The starting design was an antibody Fv set against the pyocin activator protein PrtN.

Target: MGKKQKGAYSVSTLLTRKEAAARLGITVMTLDAERSSGHLAYIQRKPGGKVWITEEAIAEYLARATHPARPELRRVKSLATRI

Starting design: VH: QVQLQQSGPELVRPGVSVKISCKGSGYTFSFYPIHWVKQSHAKSLEWIGVFYPALDDTNYNQKFKGRATMTVDKSSSTAYMELARLTSEDSAIYYCARDTPGARGIFALGYWGQGTSVTVSS VL: DIVLTQSPASLAVSLGQRATISCRASESLIYEDKNYLNWFQQKPGQPPKLLISAASNLESGVPARFIGSGSGTDFSLNIHPVEEDDTAMYFCQQNLDEPWTFGGGTKLEIK

The two are predicted to dock like this:
């Protein structure tokens, strides 16, 4: 990616709401519901302000959406910490 | 579990600077802004400002702008706040705090460091 | 800056009774039907602890006897029944507009 780390520090890749929704193949309305439910991490400086979503947040969201084969990993609190 | 571990107490003379650290663990550091809050023994809490690691961006309470400098080191998941030109009025406990999603995705300061006492003595 | 005025400054309540703490904002704290007003508890030697977000949303691990209510400019924290562990300072705080501001605090004592 052309957004890779330069020199001694790194910069996170940031997506807008529209870009994140497109990446996930969902509507912006559905993305906003996933943000408000706590399923998708995002950055917003103030109410009504611009929303940013990191590539890492997208990856973690998709990892949590993966259904593990073993049912014990789905217990409410212990499964909530698995990605 | 989310933890914010702050540096130890500071006893300093007027006119110098102090730099306080706040190490985050148990979460993805870049996902959440770090806030800094001052509490004088007299009473109320004052918001100093916020640093957004993913944005490399800040906003300062105007009262502290020009004296407070917030930075981060992403590789160590550590935030810093430096306060310059200290006076006795800066003697206080300084907290770092992180947003947490409340019910239905509402954010508030749910995680706090243990506090760093700064005493400015003449 | 949005000013938050708490009352009373101190309150003594008998064990098992109701404590009511008020917070009044200098401007409305509503944006898109949400109230940007939070409540914190602070015991001596400890950082503030978040109790209530968005005026009425109880934070995880906080007992249900803490009830936040109100809207716009007028908010209250109700504690019922009051227990000995509730002896603390209580602060309201707004996160609608920067700088974020806190109320002056209310000291609650259990008698």
């Amino acid at each position: 990616m052309g957004k890779k780390q330069k020199g001694a520090y790194s910069v996170s890749t940031l997506l807008t709401r529209k870009e994140a929704a497109a990446r996930l193949g969902i509507t912006v309305m559905t993305l906003d519901a996933e943000r408000s439910s706590g399923h998708l991490a995002y950055i917003q400086r103030k109410p009504g302000g611009k929303v940013w979503i990191t590539e890492e947040a997208i990856a973690e969201y998709l990892a949590r959406a993966t259904h593990p084969a073993r049912p014990e990993l789905r217990r409410v609190k212990s499964l909530a910490t698995r990605i | 579990q989310v933890q914010l571990q702050q540096s130890g107490p500071e006893l300093v003379r007027p006119g110098v600077s102090v730099k306080i650290s706040c190490k985050g663990s148990g979460y993805t550091f870049s996902f959440y802004p770090i806030h800094w809050v001052k509490q004088s023994h007299a009473k109320s809490l004052e918001w100093i400002g916020v640093f957004y690691p993913a944005l490399d961006d800040t906003n300062y309470n105007q009262k502290f702008k020009g004296r407070a400098t917030m930075t981060v080191d992403k590789s160590s998941s550590t935030a810093y706040m430096e306060l310059a030109r200290l006076t006795s009025e800066d003697s206080a406990i300084y907290y770092c705090a992180r947003d947490t999603p409340g019910a239905r995705g509402i954010f508030a300061l749910g995680y706090w460091g243990q506090g760093t006492s700064v005493t400015v003595s003449s | 800056d949005i000013v938050l005025t708490q009352s009373p400054a101190s309150l003594a309540v008998s064990l098992g009774q109701r404590a009511t703490i008020s917070c009044r904002a200098s401007e409305s704290l509503i944006y898109e039907d949400k109230n940007y007003l939070n409540w914190f508890q602070q015991k001596p030697g400890q950082p503030p602890k978040l109790l209530i977000s968005a005026a009425s949303n109880l934070e995880s691990g906080v007992p249900a006897r803490f009830i936040g209510s109100g809207s716009g400019t007028d908010f209250s924290l109700n504690i019922h029944p009051v227990e000995e562990d509730d002896t603390a300072m209580y602060f309201c705080q707004q996160n609608l507009d920067e700088p974020w501001t806190f109320g002056g605090g209310t000291k609650l004592e259990i008698k």

Residues are numbered sequentially along each chain, not by an antibody scheme. Nothing was measured in a lab: structures and outcomes alike were computed predictions.

VH CDR-H1 lay against target Ala41, Glu56, Ala57 and Glu60. CDR-H2 covered target Leu14, Ile43 and Arg45, while CDR-H3 met target Tyr42. VL Tyr31, Tyr36 and Leu96 gathered around target Pro47. This design was the first baseline.

## Candidate 1

The substitutions were VH Phe31→Trp + Ala54→Asn. Phe31 had packed against target Ala41, Glu56, Ala57 and Glu60, while Ala54 grazed target Ser12, Leu14, Ile43 and Thr54. Introducing the pair decreased predicted affinity. No reliable pose emerged. Both side chains grew, so crowding was plausible at either site.

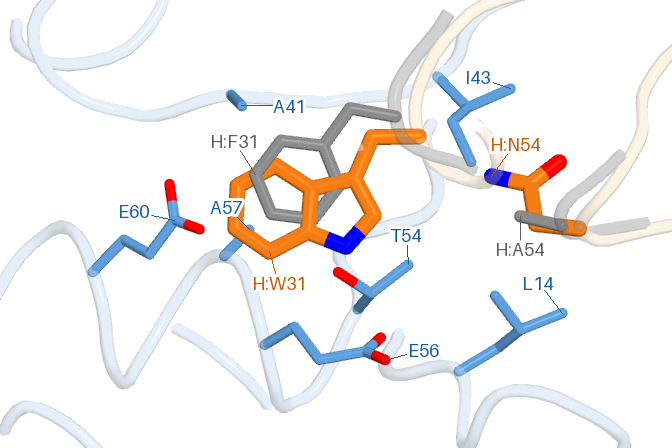
VH Phe31→Trp + Ala54→Asn overlaid on the earlier pose near target Leu14, Ile43, Glu56 and Glu60, with old side chains gray, new ones orange and target residues blue. These views use one predicted model apiece and draw its polar contacts as dashes; the text goes by what most predictions agree on, which may be fewer bonds.

## Candidate 2

VH Ala54→Phe + Asp57→Gln changed the same alanine and an aspartate salt-bridged to target Arg45. In the model, this mutant looked like a step backward. It could not be placed with confidence, and either the added bulk or the lost charge might have been responsible.

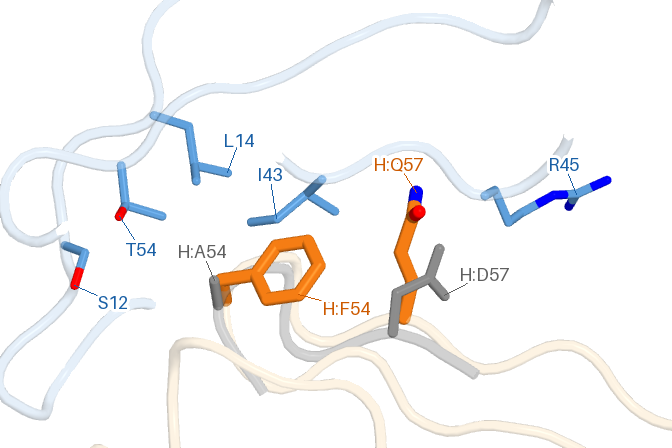
VH Ala54→Phe + Asp57→Gln near target Leu14, Ile43 and Arg45.

## Candidate 3

VH Arg104→Gln + VL Glu98→Gln neutralized residues that had only brushed target Ser36 and Arg45, respectively. The predicted interface was likely on a par with the baseline's. Gln104 made no lasting contact and Gln98 still skimmed Arg45, suggesting that these peripheral charges contributed little.

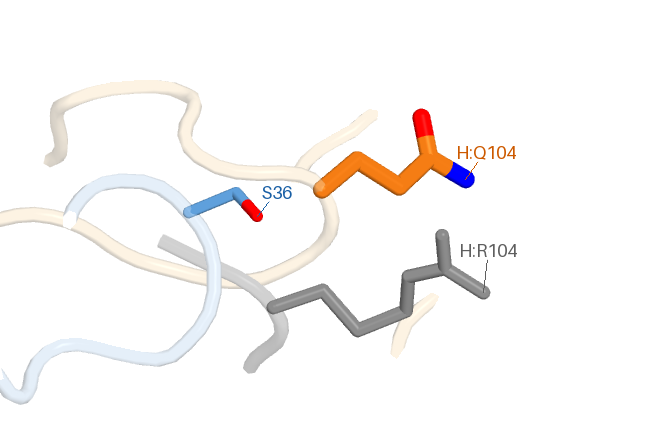
VH Arg104→Gln beside target Ser36.

## Candidate 4

VH Gly105→Leu replaced a glycine whose backbone hydrogen-bonded to target Tyr42. Predicted affinity was maintained. Leucine packed against target Arg35, Ser36 and Tyr42 without that bond, so one modest interaction may have replaced another.

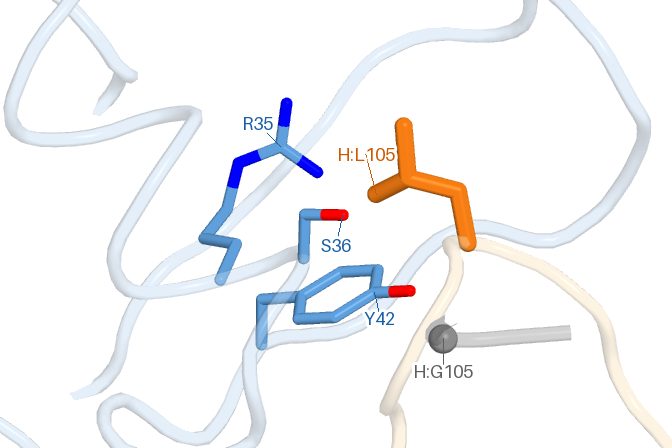
VH Gly105→Leu near target Arg35, Ser36 and Tyr42, with the old binder overlaid on the new pose.

## Candidate 5

VH Tyr52→Asp removed a ring that lay against target Ile43 and Arg45 and hydrogen-bonded to the Arg45 backbone. Once it was made, the modelled interaction was undermined, leaving no trustworthy pose. Aspartate might seem a natural partner for arginine, but it probably could not replace tyrosine's reach and broad packing surface.

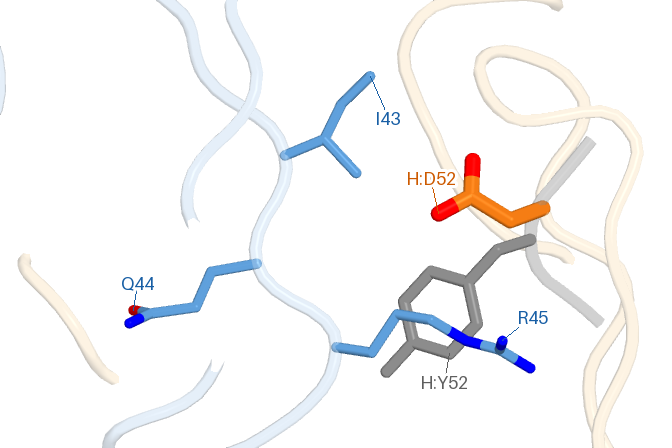
VH Tyr52→Asp near target Ile43, Gln44 and Arg45.

## Candidate 6

VH Ser30→Thr added a methyl group to a residue in marginal contact with target Ser12 and Ile43. Introducing it left predicted affinity essentially unchanged. Thr30 hydrogen-bonded to target Glu56, and the VH Thr58 backbone to target Arg45. These bonds brought no evident benefit, and the baseline kept serine.

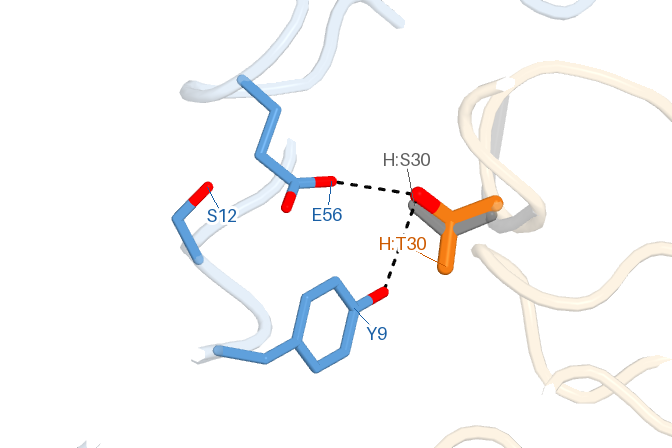
VH Ser30→Thr near target Tyr9, Ser12 and Glu56.

## Candidate 7

VH Ala54→Tyr, on its own, put a large ring where alanine had lightly touched target Ser12, Leu14, Ile43 and Thr54. The mutant looked like a setback in the prediction, with no dependable pose. Asparagine and phenylalanine had fared likewise alongside other substitutions, so the site probably had room only for a small residue.

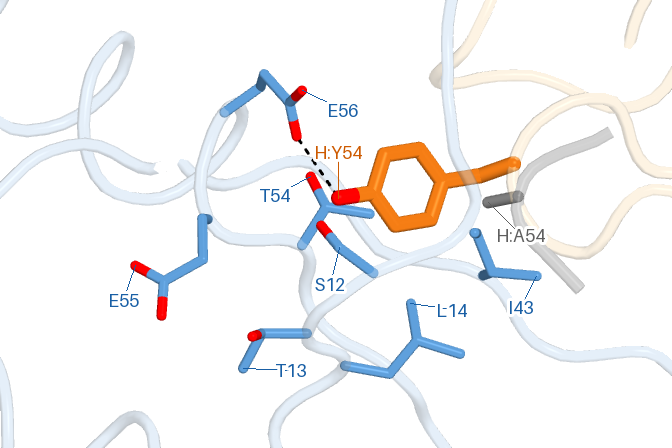
VH Ala54→Tyr among target Ser12, Leu14, Ile43 and Thr54.

## Candidate 8

VH Gly105→Ser revisited the glycine bonded to target Tyr42. The computed interface was likely equal to the baseline's. Serine found no stable partner, but VH Ala103 gained packing and a backbone hydrogen bond with target Ser36, and VH Phe107 reached target Gln44. The loop seemed able to trade contacts at little cost.

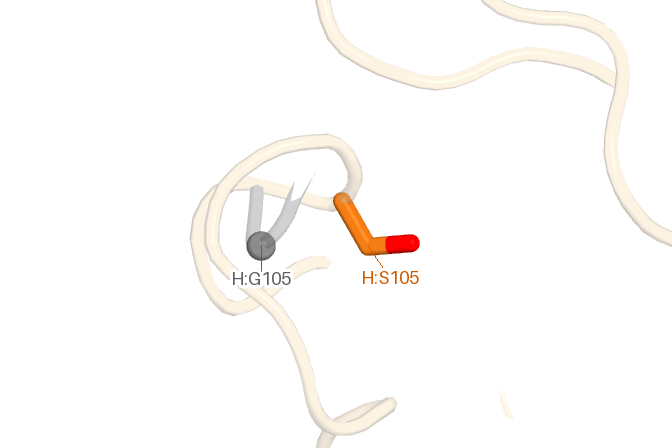
VH Gly105→Ser with the old binder overlaid on the new pose and no target residue close enough to be drawn.

## Candidate 9

VL Tyr36→Leu took away a ring resting on target Pro47. Predicted affinity decreased, and the pose became uncertain. Aromatic faces stack well on proline, and the shorter, branched leucine probably could not supply that fit.

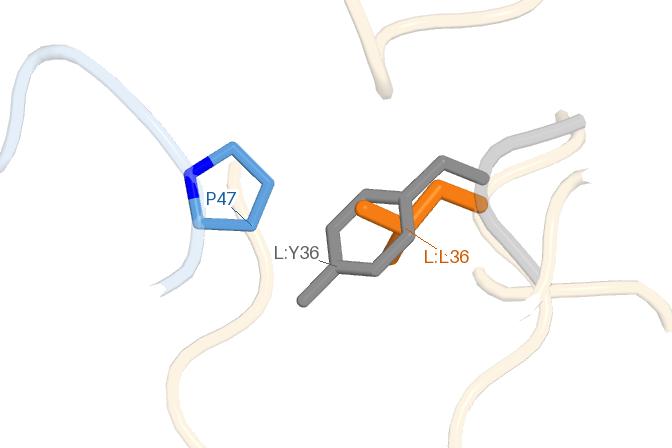
VL Tyr36→Leu beside target Pro47.

## Candidate 10

VH Gly105→Ile + Phe107→Met altered two contacts with target Tyr42, the glycine's backbone bond and the phenylalanine's packing. With both made, the modelled interaction was preserved. The pose shifted, Ile105 had no persistent contact, and Met107 only grazed Tyr42. Close packing there appeared dispensable.

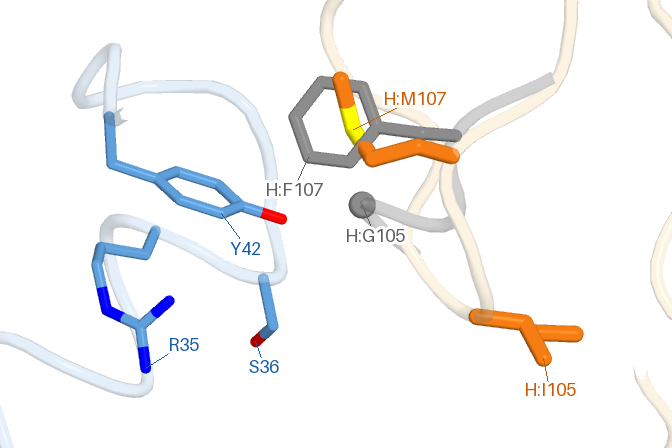
VH Gly105→Ile + Phe107→Met near target Arg35, Ser36 and Tyr42.

## Candidate 11

VH Phe31→Leu + VL Glu32→Asp shortened two side chains. Phe31 had covered target Ala41, Glu56, Ala57 and Glu60, whereas Glu32 had no regular contact. Introducing the pair increased predicted affinity, and it became the baseline.

Leu31 packed against target Glu56 and Ala57, VH Thr28 gained packing on Glu56, and VL Asp32 stayed unengaged. A smaller hydrophobic residue may have let CDR-H1 settle better on the helix, though neither substitution was tested alone.

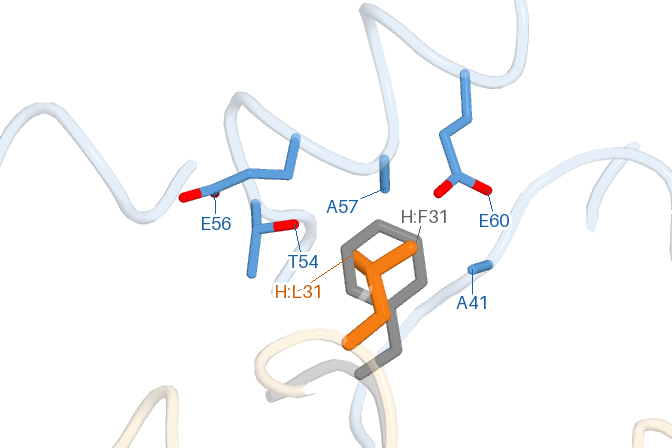
VH Phe31→Leu near target Ala41, Glu56, Ala57 and Glu60.

## Candidate 12

VH Leu31→Phe + Asp99→Glu restored the ring where leucine met target Glu56 and Ala57, and lengthened an aspartate with no steady target contact. By prediction, this looked like a step backward. Phe31 packed only on Glu56, VH Thr28 lost its packing there, and Glu99 found no partner on the target. This fitted a preference for leucine, although Glu99 could have contributed.

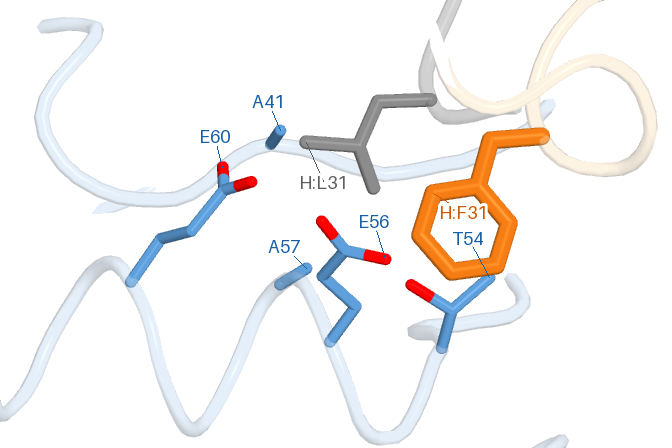
VH Leu31→Phe near target Ala41, Glu56, Ala57 and Glu60.

## Candidate 13

VH Arg104→Leu + VL Glu98→Tyr returned to the residues skirting target Ser36 and Arg45. The predicted interface likely matched the baseline's. Leu104 remained marginal, while Tyr98 packed against Arg45 and hydrogen-bonded to its backbone. The contacts did not explain the lack of gain.

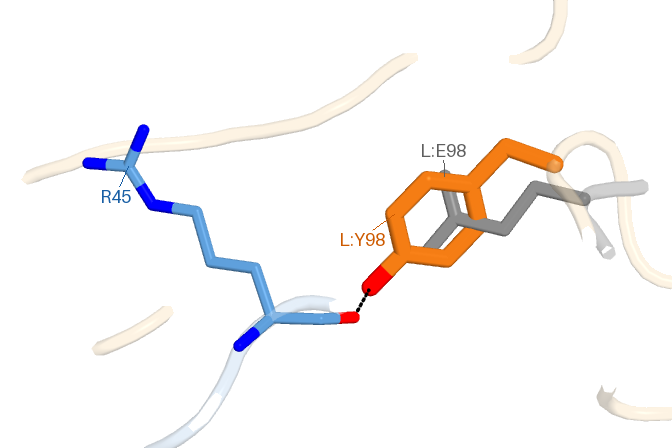
VL Glu98→Tyr beside target Arg45.

## Candidate 14

In VH Asn59→Trp + VL Tyr31→Asn, the original asparagine had brushed target Arg45 and the tyrosine had covered target Pro47 and Gly48. Predicted affinity held at the baseline's level. Trp59 packed on Arg45, whose salt bridge passed from VH Asp57 to VL Glu98, and VL Asn31 kept only the Pro47 contact. Gains and losses may have cancelled.

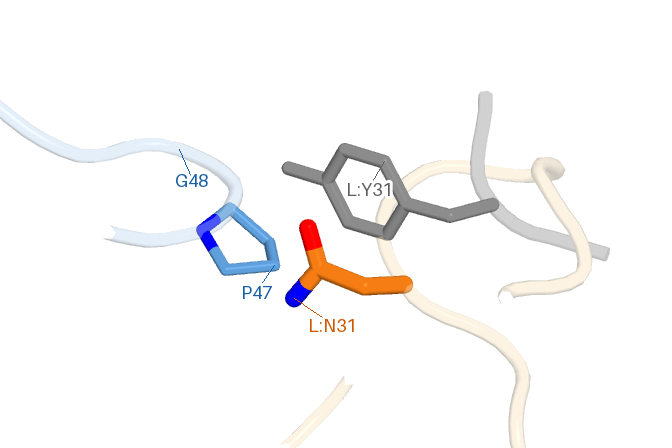
VL Tyr31→Asn beside target Pro47 and Gly48.

## Candidate 15

VH Asp56→Gly + Thr100→Ser trimmed two residues, neither in sustained contact with the target. Once they were made, the modelled interaction was strengthened, and this became the baseline.

The pose shifted, with Gly56 just reaching target Tyr9 and Val11 and Ser100 still unengaged. VH Phe51 packed on Tyr9, the VH Pro53 backbone hydrogen-bonded to it, and VH Ala54 formed a backbone-to-backbone bond with target Ser12. VH Thr28 lost its packing on target Glu56. Glycine's flexibility, or the removal of a charge, may have let CDR-H2 engage the target's N-terminal stretch, but an effect of Ser100 could not be excluded.

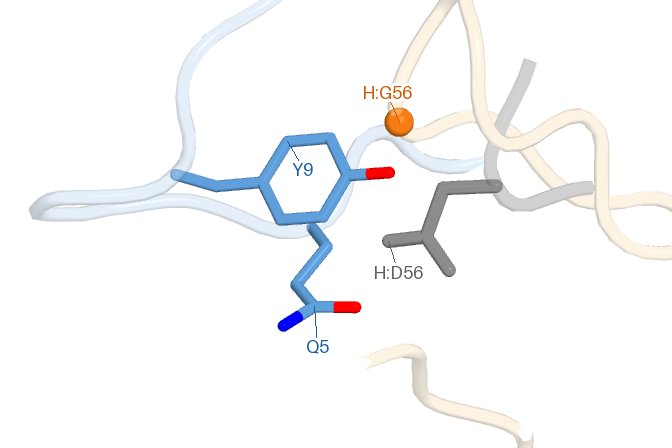
VH Asp56→Gly near target Gln5 and Tyr9.

## Candidate 16

VH Ser30→Thr was tried again, with the serine now lightly touching target Glu56. In the prediction, introducing it greatly increased affinity, and it was kept.

Thr30 hydrogen-bonded to Glu56 and VH Thr28 regained its packing there. VH Tyr32 packed on target Ala41 and VH Pro101 on target Gly38, while VH Gly105 lost a backbone bond to target Ser36. The Thr30 bond had also formed in candidate 6, so it alone could not explain the gain. Threonine's branched side chain may have steadied CDR-H1 in a way that paid off only after the intervening substitutions.

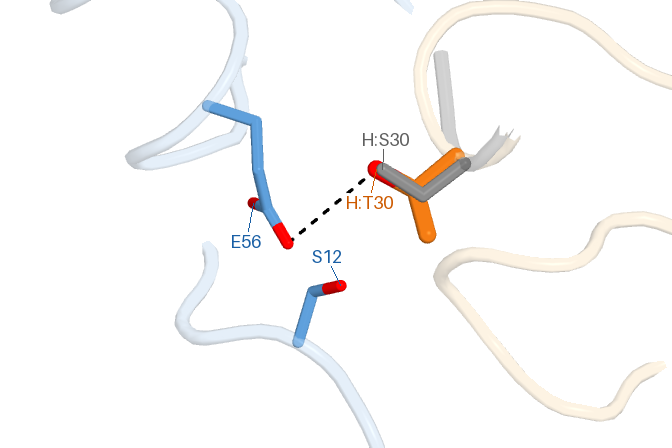
VH Ser30→Thr near target Ser12 and Glu56.

## The final design and the target's preferences

Candidate 16 was the best overall, with a confidently modelled interface and predicted binding far above the start's. It carried VH Ser30→Thr + Phe31→Leu + Asp56→Gly + Thr100→Ser and VL Glu32→Asp.

Final design: VH: QVQLQQSGPELVRPGVSVKISCKGSGYTFTLYPIHWVKQSHAKSLEWIGVFYPALGDTNYNQKFKGRATMTVDKSSSTAYMELARLTSEDSAIYYCARDSPGARGIFALGYWGQGTSVTVSS VL: DIVLTQSPASLAVSLGQRATISCRASESLIYDDKNYLNWFQQKPGQPPKLLISAASNLESGVPARFIGSGSGTDFSLNIHPVEEDDTAMYFCQQNLDEPWTFGGGTKLEIK

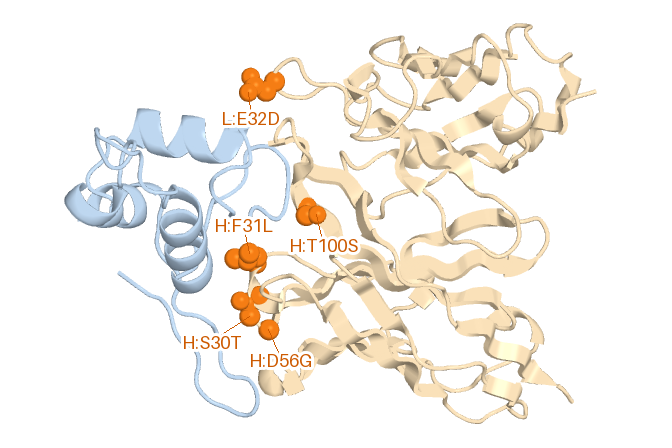
The final complex, with the target pale blue, the binder pale orange and side chains that differ from the start as orange spheres.

Against the target helix bearing Glu56, Ala57 and Glu60, the predictions favored compact side chains: threonines at VH 28 and 30 for hydrogen bonds, and probably leucine rather than an aromatic ring at VH 31.

In CDR-H2 they favored tyrosine at VH 52 over target Ile43 and Arg45, a small residue at VH 54, and possibly glycine at VH 56. In the final pose, VH Leu55 covered target Leu14 and Ile43, and VH Asp57 paired with Arg45. VH Phe51 and framework Val72 and Lys74 packed around target Tyr9. On target Pro47, the predictions favored keeping the ring of VL Tyr36.

The changes to avoid were bulk at VH 54 and loss of the tyrosine at VH 52 or VL 36. Substitutions at VH 104, 105 and 107, and extra packing on Arg45, brought no predicted gain. A neutral substitution could still be worth retesting once the pose had moved.